Scientist: The target is a GNAT family N-acetyltransferase from Bacteroidales, possibly just one domain of it: MIRDLQEKDIPRILDIWLDSNLEAHHFISDGFWFKNLPFVETTLPQSEVYVCLFHDSIVGFIGLSDDFIEGLFVASEYRSQGIGKQLLDYVKQEHHTLKLNVYIKNMRAVDFYKRNGFHINTNFIDEQTGENNHEMIWSKRQVL

The starting design is a 63-residue minibinder: MSFTQDELAEIAGEVWRELKREGERFRFEELFVFRAAYDDEELRNEVAEAMLEYLEEARRRRR

How does it sit on the target?

Colleague: The model cannot place it with confidence. All structures and binding outcomes here are computed, and none is measured.

Scientist: The first step is Y38E, in the binder's second helix. What does it do?

Colleague: The tyrosine has no reliable contacts to compare. With glutamate, the design is about as likely to bind, by the model. E38 just grazes target P38, and the start remains the parent sequence.

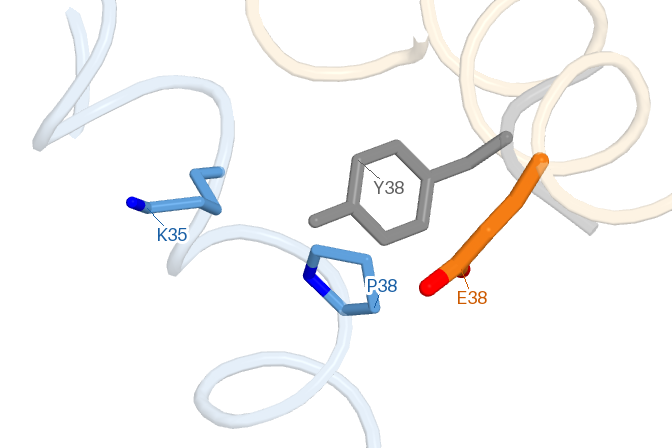
Y38E near target K35 and P38, with the old side chain gray, the new one orange and target residues blue. The close-ups each come from a single predicted structure, whose polar contacts are dashed; the discussion ignores those that don't recur across predictions.

Scientist: What about R17I+K20R in the first helix, together with F34H+Y38G in the second?

Colleague: None has a known partner beforehand, and the model rates the combination less likely to bind. The pose stays uncertain, so no single mutation can be blamed.

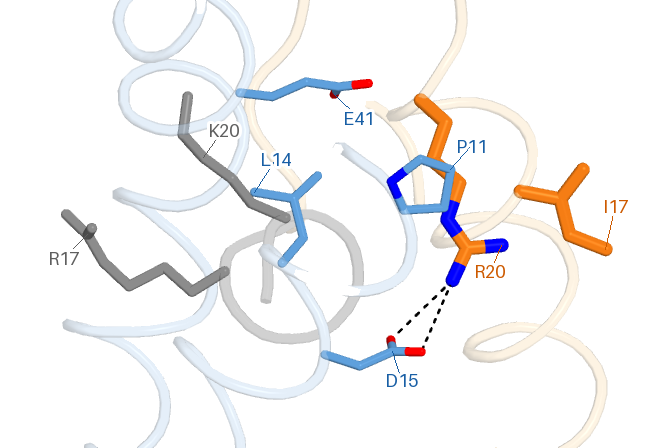
K20R and R17I with target P11, L14, D15 and E41, the old binder laid onto the new pose.

Scientist: And D6E+W16V+K20N+F26W, spanning the first helix and the loop?

Colleague: Starting from the same unplaced parent, binding becomes less likely in the prediction. No dependable pose emerges to show why.

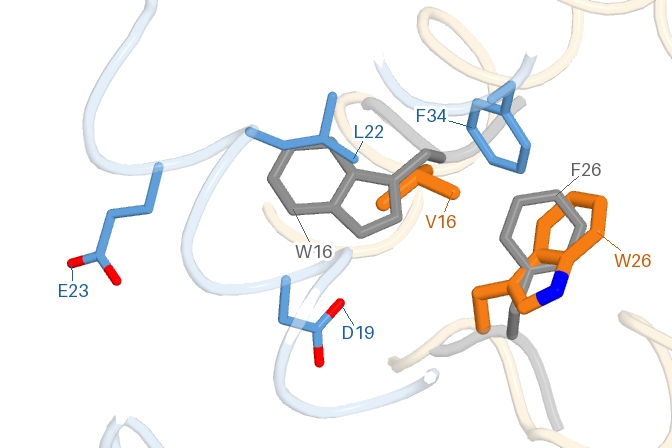
W16V and F26W with target D19, L22, E23 and F34.

Scientist: Take F34M alone, in the second helix, with its contacts still undefined.

Colleague: That is less likely to bind, by the model. Methionine is hydrophobic too, so the ring's shape may matter, but there is no trustworthy pose to check.

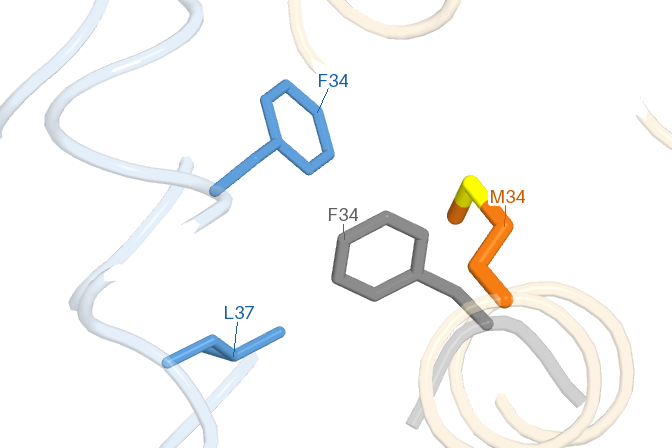
F34M beside target F34 and L37.

Scientist: How does A9L+E10Q+K20R+L31V fare, across both helices of that unplaced parent?

Colleague: Its predicted chance of binding falls. The placement is still unresolved and offers no explanation.

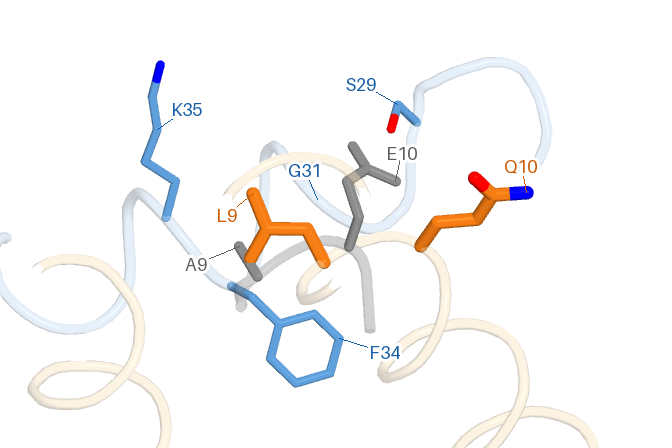
A9L and E10Q with target S29, G31, F34 and K35.

Scientist: G13N adds a side chain in the first helix, where no contact is established. What follows?

Colleague: The model finds it less likely to bind. Space may be tight there, though without a firm pose that is a guess. We keep the start.

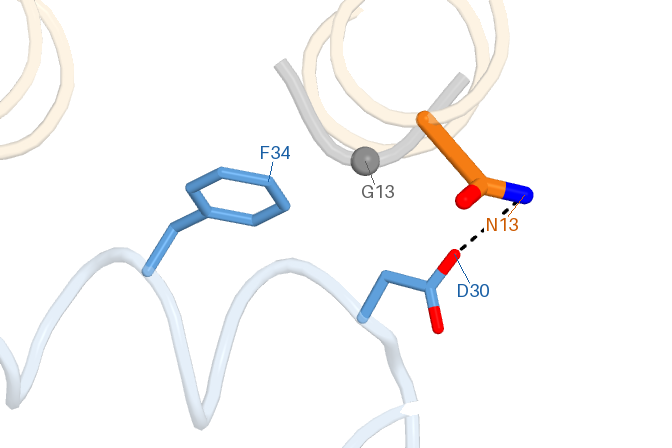
G13N near target D30 and F34.

Scientist: Next is F28Q, early in the second helix, again with no known partner.

Colleague: This design is far more likely to bind, by the model, and becomes the parent sequence. It has a confident pose, with Q28 resting against target P11. That contact seems small for such a gain; perhaps the bulky ring obstructs this placement or favors competing ones.

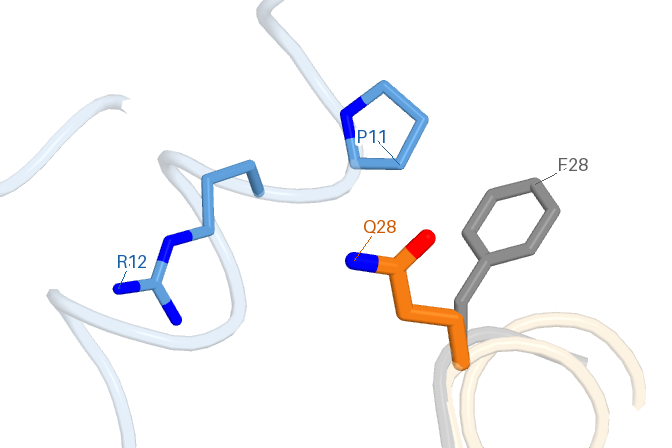
F28Q beside target P11 and R12.

Scientist: In that pose, what does binder R17 touch, and what happens with R17H?

Colleague: R17 lies against target D30 and forms a salt bridge with it. The mutation lowers the predicted likelihood of binding. Histidine still touches D30 and hydrogen-bonds to it, but being shorter and mostly neutral, it probably cannot replace the charge pairing.

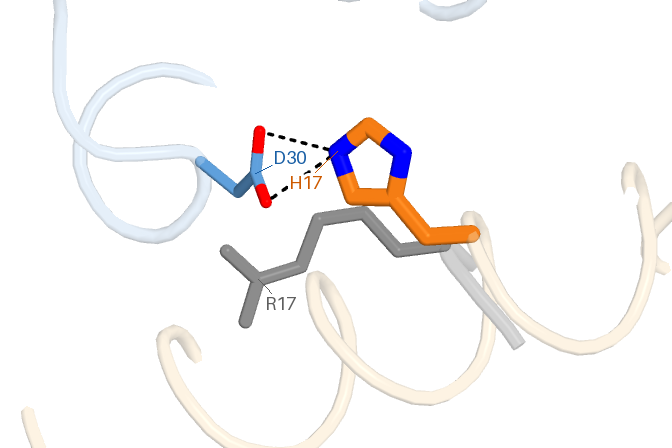
R17H with target D30.

Scientist: Binder Q28 rests on target P11. What does Q28K do?

Colleague: It leaves the design less likely to bind, by the model. Lysine holds no lasting contact with the target. Its positive charge may be unwelcome near target R12.

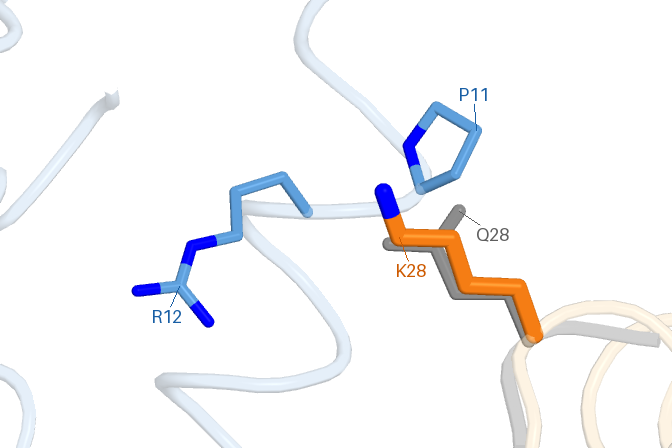
Q28K near target P11 and R12.

Scientist: And F34L? Both chains have an F34.

Colleague: Yes, and the binder's sits against the target's, as well as target L37. With leucine, predicted binding is far less likely, and the confident pose disappears. Taken with methionine, this suggests the patch needs a broad aromatic ring, beyond simple hydrophobicity.

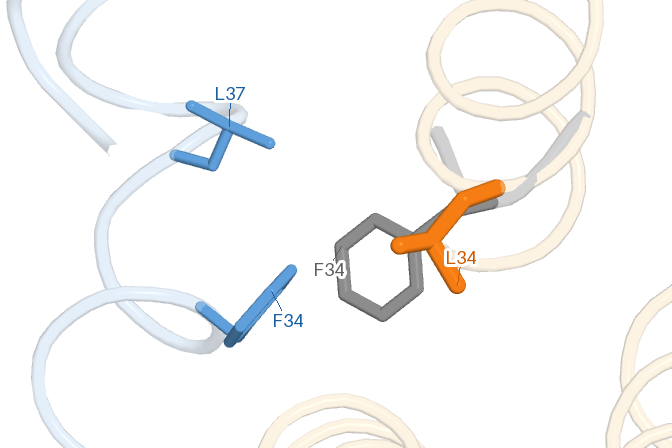
Binder F34L with target F34 and L37.

Scientist: R27T changes a loop residue with no steady hold on the target. Does it matter?

Colleague: By the model it is more likely to bind, so it joins F28Q in the parent sequence. Threonine makes no steady contact either, and binder W16 stops touching target E23. The contacts don't explain the gain; threonine might help shape the start of the second helix.

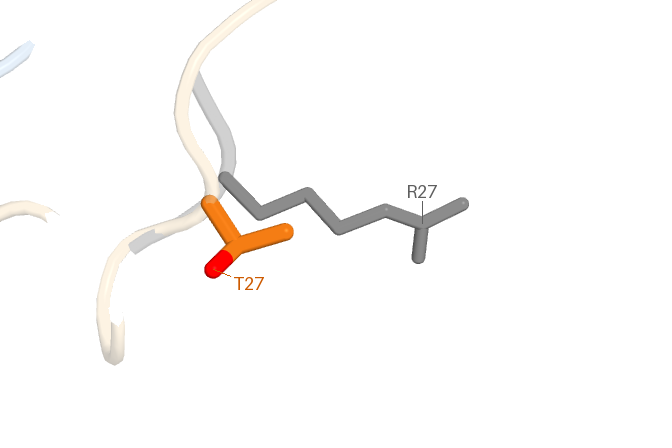
R27T, with no target residue close enough to draw.

Scientist: What about Q28N, shortening the side chain that meets target P11?

Colleague: Binding is predicted to be less likely. Asparagine still touches P11, so that contact alone is not enough. Glutamine's extra reach may fit better.

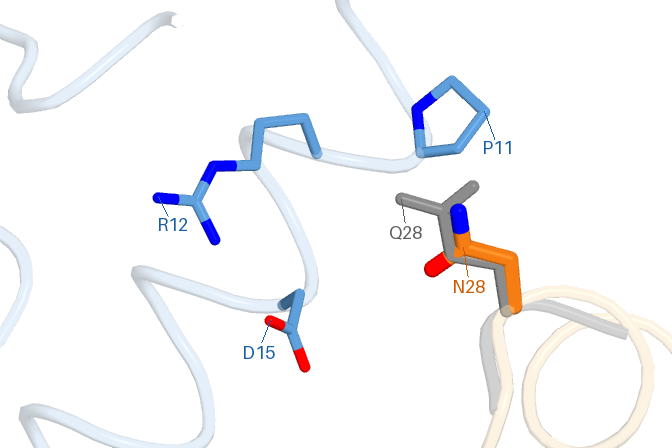
Q28N with target P11, R12 and D15.

Scientist: Binder F32, in the second helix, makes no consistent target contact. How does F32Q do?

Colleague: The model judges it less likely to bind. Glutamine also stays clear of the target, so any cause may lie within the binder's own packing.

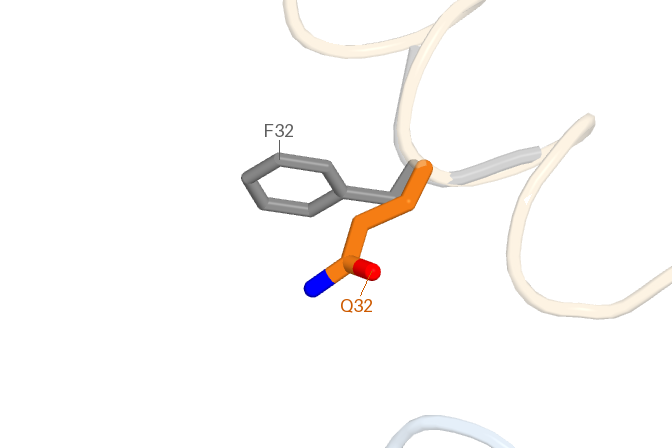
F32Q, with no target residue near enough to show.

Scientist: Consider A9S+A12R+R17Y+F34V. What do those residues touch?

Colleague: Binder A9 lies against target G31, F34 and K35, and A12 against target F34. R17 pairs with D30 and hydrogen-bonds to the backbone of L22, while binder F34 covers target F34, L37 and P38. The combination is less likely to bind, by the model.

The pose shifts. S9 keeps only K35, R12 reaches L37 and a salt bridge with E41, Y17 touches target F34 and hydrogen-bonds to D30, and V34 loses its hold. Binder D6 gains K35 and W16 moves toward D15 and L18, but the links from E10 to target S29 and from W16 and R25 to target D19 break. The new contacts apparently fail to compensate, though the mutations cannot be separated.

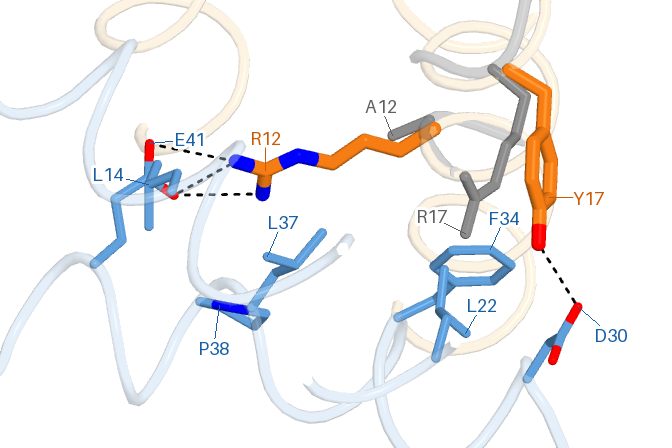
R17Y and A12R with target L22, D30, F34, L37 and E41, the old binder laid onto the new pose.

Scientist: Binder W16 touches target D19, L22 and F34, and hydrogen-bonds to D19. What does W16Y bring?

Colleague: The predicted chance of binding is essentially unchanged, and the parent sequence stays. Tyrosine loses D19 but keeps L22 and F34, suggesting that aromatic packing matters more here than the hydrogen bond.

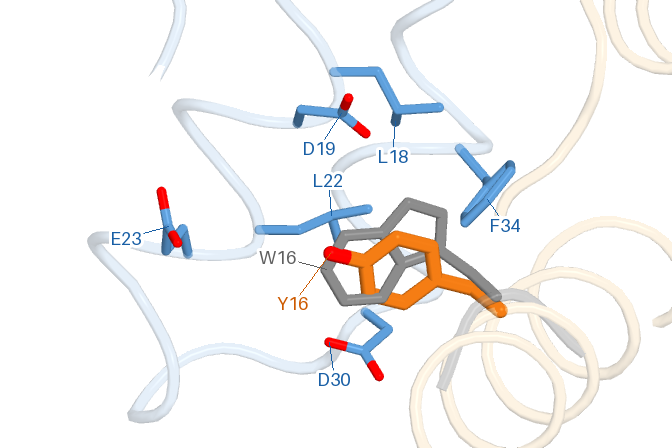
W16Y with target D19, L22, F34 and their neighbors.

Scientist: In the loop, binder R25 forms salt bridges with target D15 and D19. And R25Y?

Colleague: That is far less likely to bind, by the model. Tyrosine lies against target P11, R12 and D15, but has no charge to offer the aspartates. Packing seems a poor substitute on this acidic patch.

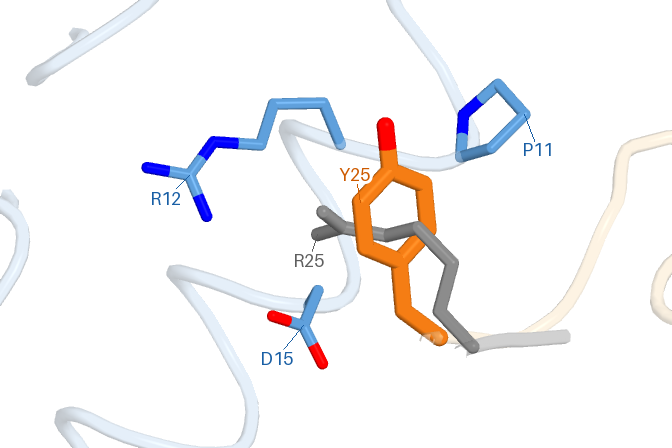
R25Y with target P11, R12 and D15, the old binder laid onto the new pose.

Scientist: What happens with G13L+R25V+F34I+R35L?

Colleague: Binder G13 just skims target D30, G31 and F34; R25 and F34 hold the acidic and hydrophobic patches; R35 touches target L14, L37 and E41, pairing with E41. The modelled likelihood of binding drops sharply, and no reliable pose survives. Losing R25 and the F34 ring is a plausible cause, given the single mutations, but this step isolates neither.

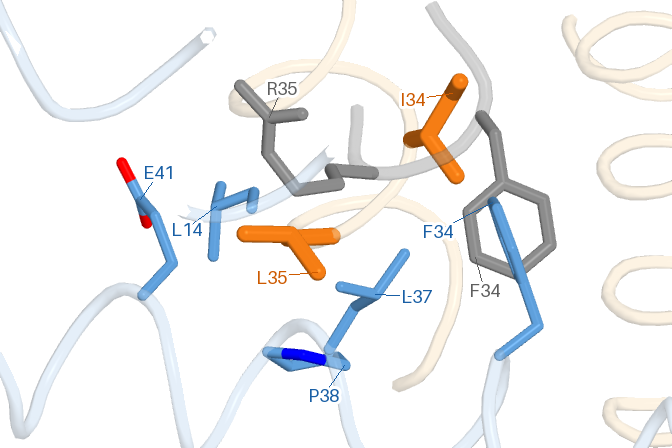
R35L and F34I with target L14, F34, L37, P38 and E41.

Scientist: And F26L+Q28P+F34I+Y38Q?

Colleague: Binder F26 and F34 both meet target F34, Q28 meets P11, and Y38 lies on K35 and P38. The model makes this design much less likely to bind. L26 and I34 still touch target F34, but I34 misses L37 and P38, P28 lets go, and Q38 only brushes target F34. Binder A9, L31 and R35 also lose target F34, L18 and L14, respectively. The hydrophobic interface seems to loosen broadly, with no single culprit established.

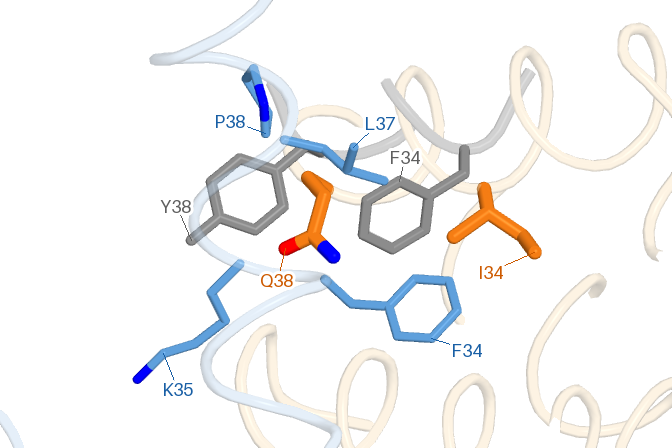
F34I and Y38Q with target F34, K35, L37 and P38.

Scientist: How about W16Y+F32Q+R35M+Y38Q?

Colleague: In the parent, W16 meets target D19, L22 and F34, and F32 has no steady partner. R35 spans L14, L37 and E41, and Y38 covers K35 and P38. Together the mutations make binding more likely, by the model, and are carried forward.

Y16 keeps L22 and F34, Q32 grazes L14 and E41, and Q38 keeps P38. M35 gives up the E41 salt bridge but lies against L14, L37, P38 and E41. A flexible nonpolar chain may suit that largely hydrophobic surface, but M35 is never tested alone. Since W16Y alone is neutral and F32Q alone unfavorable, the gain could depend on the combination.

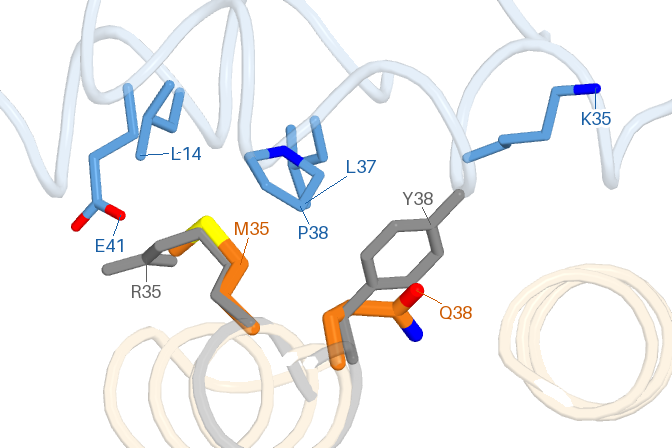
R35M and Y38Q with target L14, K35, L37, P38 and E41.

Scientist: Which design is best overall?

Colleague: That one, carrying W16Y+R27T+F28Q+F32Q+R35M+Y38Q. It has a confident predicted interface and is far more likely to bind than the start, by the model. Its sequence is: MSFTQDELAEIAGEVYRELKREGERFTQEELQVFMAAQDDEELRNEVAEAMLEYLEEARRRRR

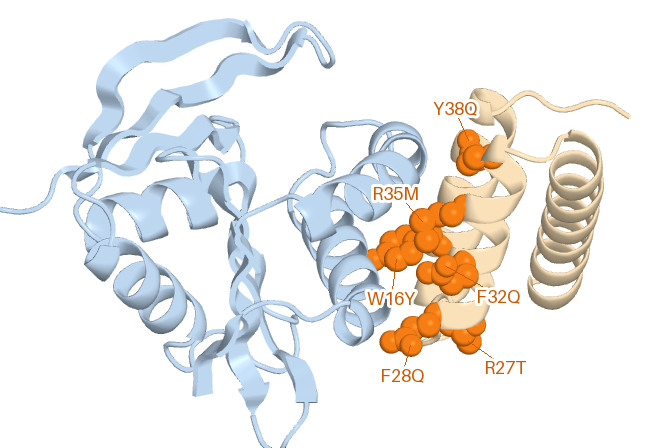
The whole final complex, target pale blue and binder pale orange, with side chains that differ from the start as orange spheres.

Scientist: So what does this target want from a binder?

Colleague: The predictions favor a hydrophobic center flanked by matched charges. Binder A9, A12, Y16, F26 and F34 surround target F34. Position 34 does best as phenylalanine, and 16 accepts tyrosine or tryptophan. Small residues at 9, 12 and 13 look sensible, though 9 and 12 only change in groups. Binder L31 covers target L18, M35 lies across L14, L37 and P38, and Q38 meets P38.

Around that center, the model favors arginine at 25 for target D15 and D19, and at 17 for D30. Binder K20 also pairs with target E23, and E10 hydrogen-bonds to S29. Glutamine is the preferred residue at 28, beside P11, and threonine beats arginine at 27 without a steady target contact. The changes to avoid, on these predictions, are replacing the ring at 34 with an aliphatic chain, removing the positive charge at 17 or 25, and putting phenylalanine, lysine or asparagine at 28.